# Changing a minibinder against a TrmB domain protein

The target is the transcription regulator TrmB N-terminal domain-containing protein from Haladaptatus.

Target sequence: METMATVCGVHKAAFRVYLTVLDHPHSTRAEIAERLDRDQSTIGKQLQPLYDQDLVTRYPRTVTSSGVKYLHVAQPLAETTEWLQQKLDRWTDSVLAQLTQLHVT

Starting binder sequence: PRSPTAEAAAILISLLERQLKRVRRRGRRSSDVEEALEAILERFKGRPGNDDEEVVIEIFYVVDSLA

Every structure and outcome here is a computed prediction, and none comes from measurement.

## I40M

Binder Ile40, in helix 2, has no stable contact with the target. What does methionine do there?

The mutant ranks about level with the parent sequence, so Ile40 stays. Methionine also finds no lasting partner, which probably explains the tie.

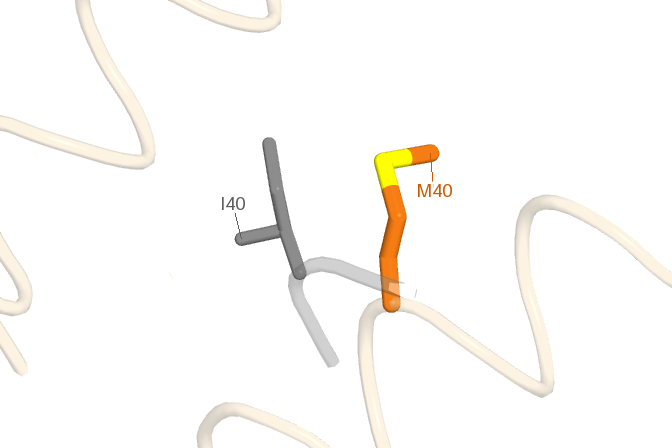
I40M, with no target residue near enough to draw; close-ups show old side chains in gray, new ones in orange and target residues in blue. The close-ups each come from a single predicted structure, whose polar contacts are dashed; the discussion ignores those that don't recur across predictions.

## Y61A

In helix 3, binder Tyr61 lies against target Thr6 and Lys12 and hydrogen-bonds to the backbone of Val10 and Lys12. How does alanine compare?

Predicted affinity rises, and Y61A joins the parent sequence. Ala61 keeps only the Lys12 contact, while binder Ile11 gains target Thr81. Removing the bulky ring may let the binder settle better, outweighing the lost hydrogen bonds.

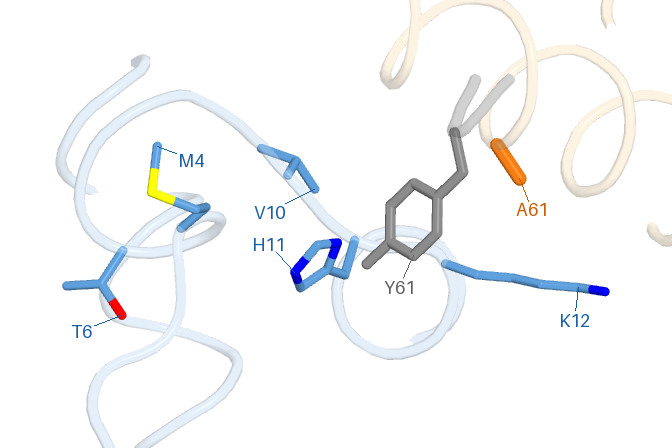
Y61A with target Met4, Thr6, Val10, His11 and Lys12.

## L15V

Binder Leu15, in helix 1, rests on target Gln85 and Leu88. What follows from substituting valine?

This mutant is expected to be a weaker binder and is dropped. Val15 touches Gln85 but misses Leu88, so the shorter side chain probably gives up useful hydrophobic packing in this setting.

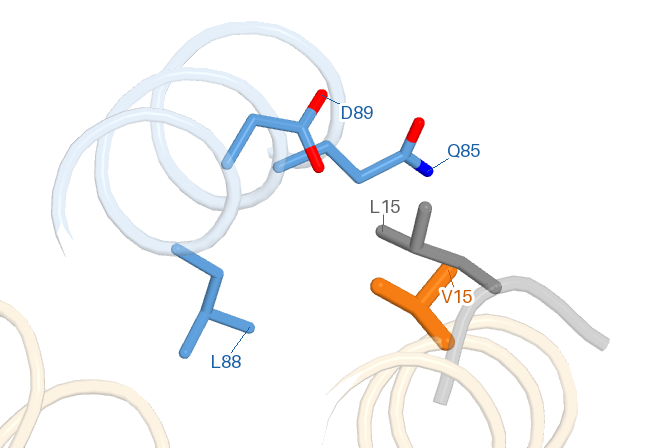
L15V with target Gln85, Leu88 and Asp89.

## A8Q

Binder Ala8, in helix 1, touches target Leu77. How does glutamine fare?

Predicted affinity hardly moves, and alanine stays. Gln8 adds contacts with target Ala78 and Thr81, including a hydrogen bond to Thr81. However, binder Ile11 loses Thr81, so the gains and losses may cancel.

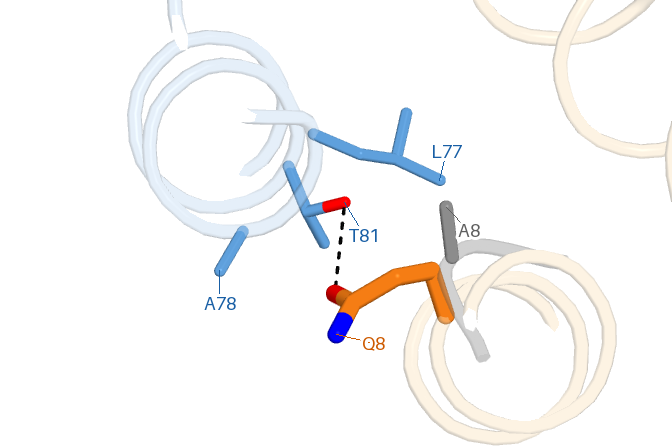
A8Q with target Leu77, Ala78 and Thr81.

## E54L

Binder Glu54, in helix 3, forms a salt bridge with target Arg16. What happens with leucine?

The ranking is essentially unchanged, and the parent sequence stands. Leu54 makes no lasting target contact, which suggests that the salt bridge contributes little overall.

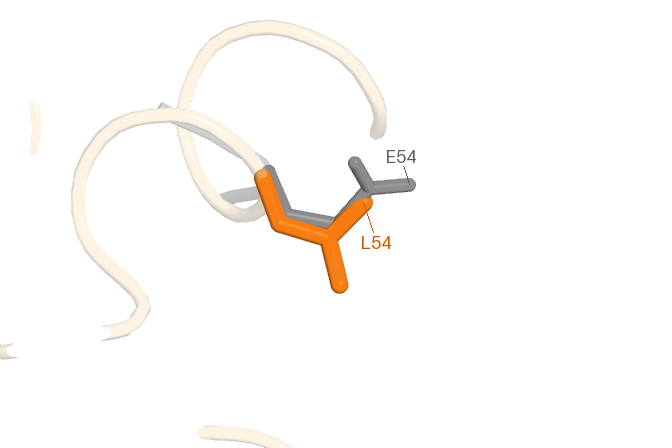
E54L, with the old binder laid onto the new pose and no target residue near enough to draw.

## L37V

From helix 2, binder Leu37 presses against target Trp91. What is the effect of valine?

Predicted affinity falls sharply, so leucine is retained. Val37 has no stable hold on the target. It is probably too short to cover the large hydrophobic ring of Trp91.

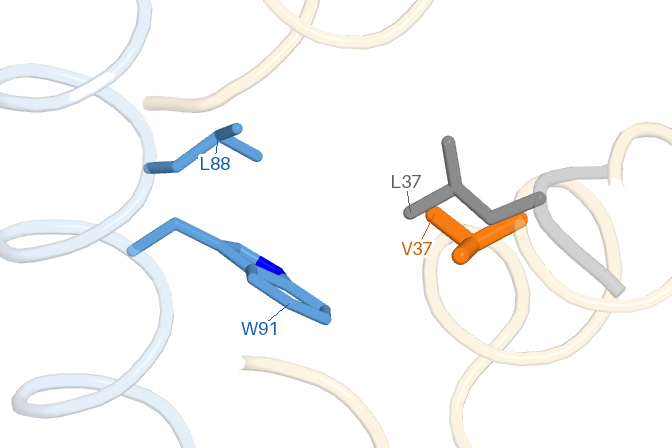
L37V with target Leu88 and Trp91.

## T5I

In the parent sequence, Thr5 of binder helix 1 only grazes target Leu77. What does isoleucine do?

The mutant ranks higher, and T5I is carried forward. Ile5 packs against Leu77, and binder Leu20 and Phe60 gain target Trp91 and His11, respectively. A larger, nonpolar side chain likely suits the neighboring leucine better than a hydroxyl does.

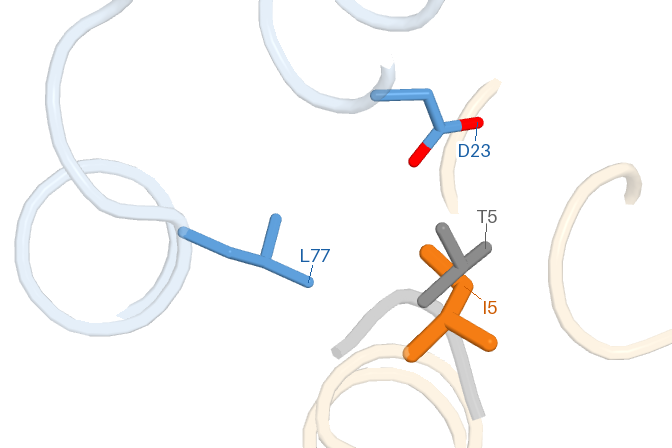
T5I with target Asp23 and Leu77.

## R22W and E53A

Binder Arg22, in helix 1, lies against target Leu96. Binder Glu53, in helix 3, touches target Leu19 and sits near the like-charged Asp23. How do tryptophan and alanine fare together?

The pair is expected to make a much weaker binder, and neither change is kept. Trp22 finds no stable partner, Ala53 only brushes target Arg16 and Leu19, and the binder shifts position. Lost packing may outweigh any relief of charge repulsion, but the changes cannot be judged separately.

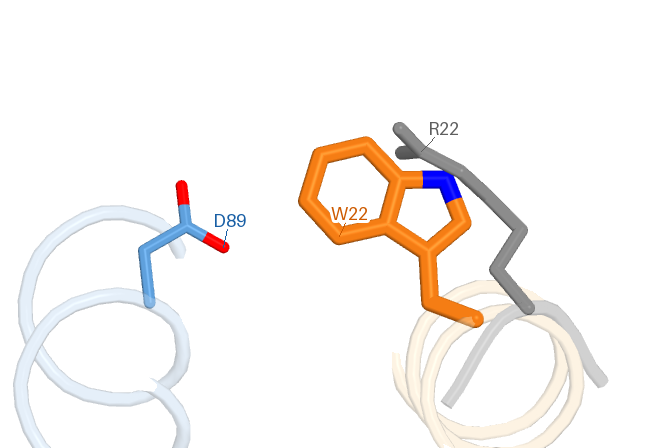
R22W with target Asp89, the old binder laid onto the new pose.

## E54D

Binder Glu54 still pairs with target Arg16. What if it becomes aspartate, with the same charge on a shorter side chain?

The mutant ranks far lower and is discarded. The salt bridge survives, but the pose shifts and binder Ile5 and Leu20 lose target Leu77 and Trp91, respectively. Since leucine is tolerated here, the fault may lie in aspartate's poor fit to helices, or in movement needed to keep the bridge.

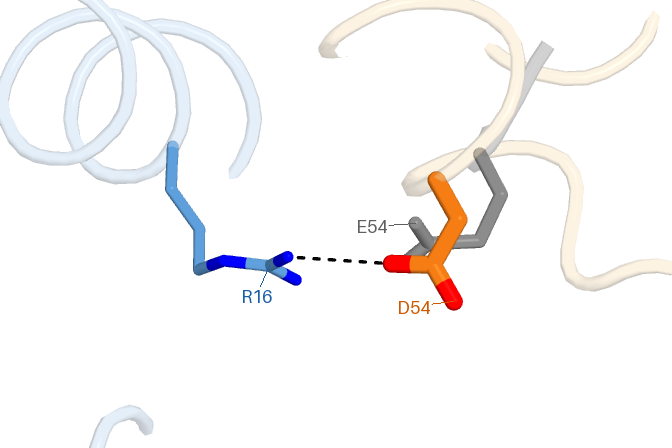
E54D with target Arg16.

## E35R

Binder Glu35, in helix 2, has no lasting target contact. What comes of reversing its charge with arginine?

A large fall in predicted affinity rules the change out. Arg35 has no stable partner either. Binder Leu20 loses target Trp91, but the contacts do not clearly explain so large an effect.

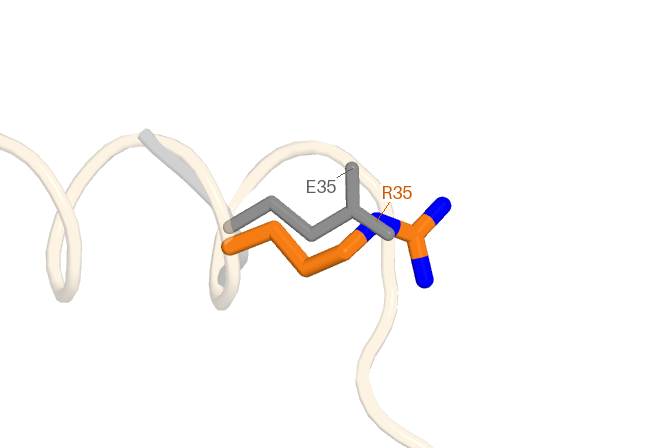
E35R, with no target residue near enough to draw.

## E38K

One turn along helix 2, binder Glu38 also lacks a stable target partner. How does lysine perform?

It ranks far below the parent sequence, so glutamate remains. Lys38 makes no lasting contact, leaving the cause uncertain. Both charge reversals might disturb electrostatics within the binder or between the proteins.

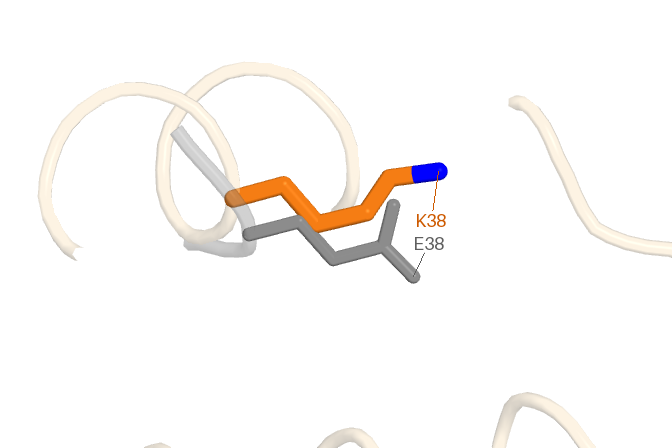
E38K, with no target residue near enough to draw.

## I57V

Binder Ile57, in helix 3, sits against target Lys12, Phe15, Arg16 and Leu19. What does trimming it to valine do?

Predicted affinity holds about steady, and the change is not adopted. Val57 keeps all these partners except Leu19, so that contact appears dispensable.

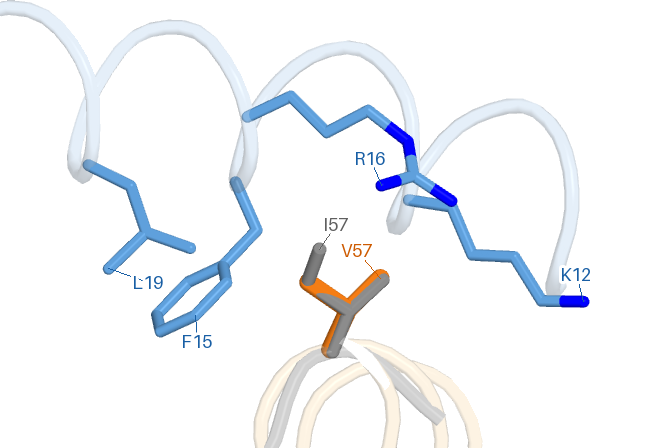
I57V with target Lys12, Phe15, Arg16 and Leu19.

## L15V and D64A

Binder Leu15 touches target Gln85 and Leu88. In helix 3, binder Asp64 lies against target His11 and hydrogen-bonds to His11 and Gln53. What happens when they become valine and alanine?

This mutant is expected to be a stronger binder, and both changes enter the parent sequence. Val15 now reaches Leu88 as well as Gln85, Ala64 still touches His11, and binder Val63 gains target Trp83.

Removing a charge from the interface may allow a snugger fit in which valine suffices. Still, D64A is never tested alone, and the earlier L15V mutant lacked Ile5, so neither change can take sole credit.

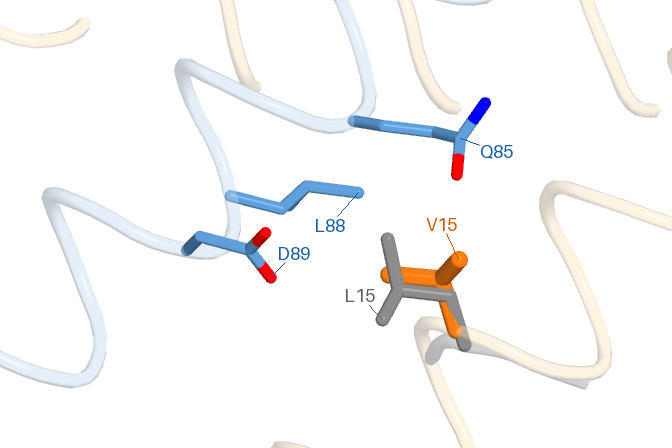
L15V with target Gln85, Leu88 and Asp89.

## A36V

Binder Ala36, in helix 2, makes only glancing contact with target Met4. How does valine compare?

Predicted affinity falls, and alanine is kept. Val36 does pack against Met4, but binder Val23 and Arg25 lose target Leu96 and Leu99, respectively. The added bulk may nudge the binder out of better contacts.

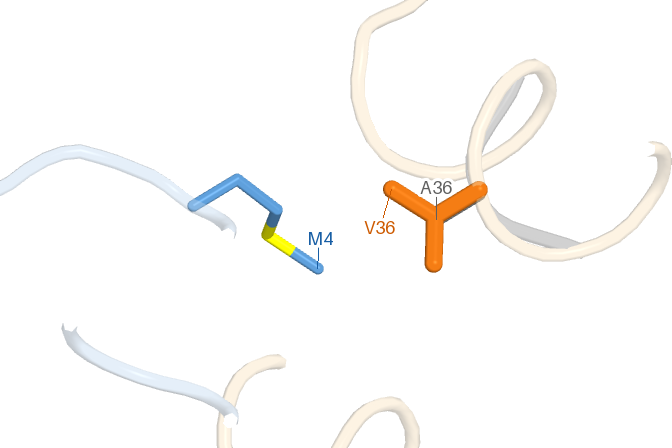
A36V with target Met4.

## I57V again

With Val15 and Ala64 in place, binder Ile57 still touches target Lys12, Phe15, Arg16 and Leu19. What does valine do in this background?

The mutant and the parent sequence rank about equally, so isoleucine stays. Val57 again misses Leu19, while binder Glu53 gains a salt bridge to target Arg16. Either branched hydrophobic residue seems adequate.

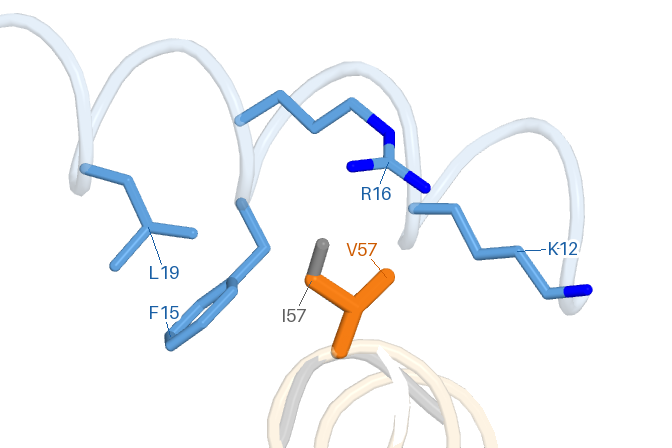
I57V with target Lys12, Phe15, Arg16 and Leu19.

## I5A and I11L

In binder helix 1, Ile5 rests on target Leu77, and Ile11 on target Thr81 and Gln85. What do alanine and leucine do together?

Predicted affinity falls steeply, and both isoleucines remain. The new residues only skim those partners, and binder Leu20 and Val23 lose target Trp91. Helix 1 probably loosens its grip. This fits the benefit of T5I, although the share of each change is unknown.

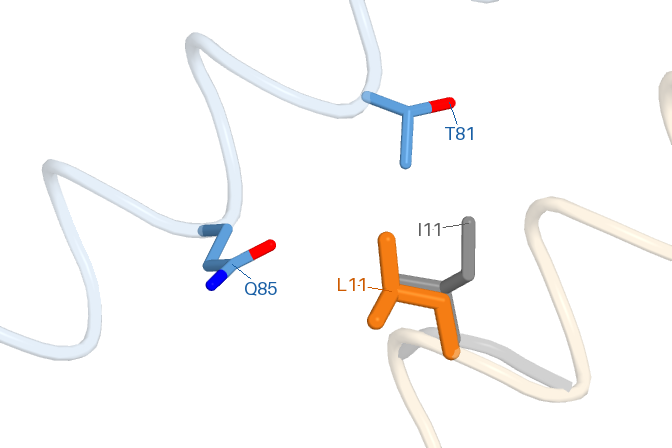
I11L with target Thr81 and Gln85.

## P48R

Binder Pro48 sits in a loop with no stable target contact. What is the effect of arginine?

The ranking stays much the same, and proline is retained. Arg48 also finds no lasting partner, suggesting that this position matters little to the interface.

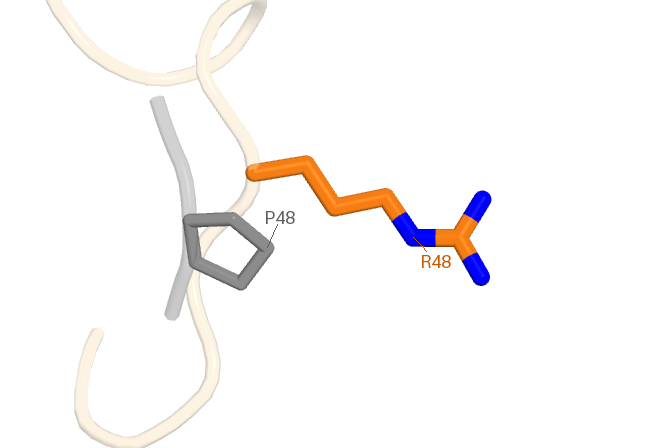
P48R, with no target residue near enough to draw.

## What the predictions favor

The best design carries T5I, L15V, Y61A and D64A. It ranks far higher than the starting binder, and its interface is predicted with confidence.

Final binder sequence: PRSPIAEAAAILISVLERQLKRVRRRGRRSSDVEEALEAILERFKGRPGNDDEEVVIEIFAVVASLA

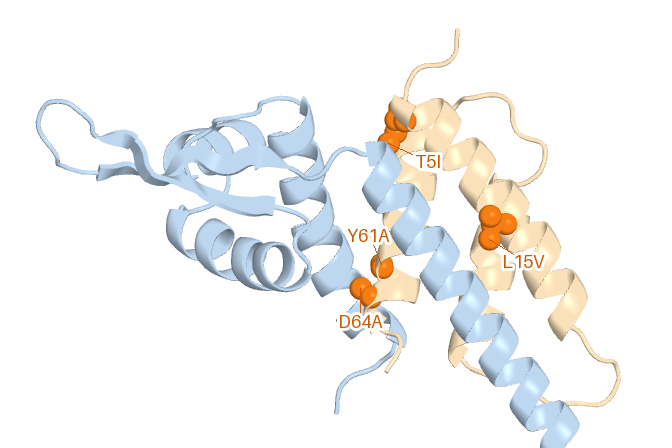
The final complex, with the target in pale blue, the binder in pale orange and side chains that differ from the start as orange spheres.

The predictions favor hydrophobic coverage of the target helix running from Leu77 to Leu99. Binder Ile5 meets target Leu77, and binder Ile11 and Leu12 meet target Thr81. Binder positions 20, 23, 33 and 37 surround target Trp91, with leucine strongly preferred to valine at 37. Binder position 15 can be valine when it still reaches target Leu88, while binder Gln19 supplies hydrogen bonds to target Asp89 and Thr92.

On helix 3, binder Phe60 and either isoleucine or valine at 57 cover target Phe15. Near target His11 and Lys12, the predictions favor alanine at binder position 61 and, alongside L15V, at 64, even at the cost of hydrogen bonds. The salt bridge to target Arg16 appears optional.

The predictions argue against valine at binder position 36, aspartate at 54, and positive charges in place of binder Glu35 or Glu38. They also disfavor the pairs R22W with E53A and I5A with I11L, both of which give up packing against the target.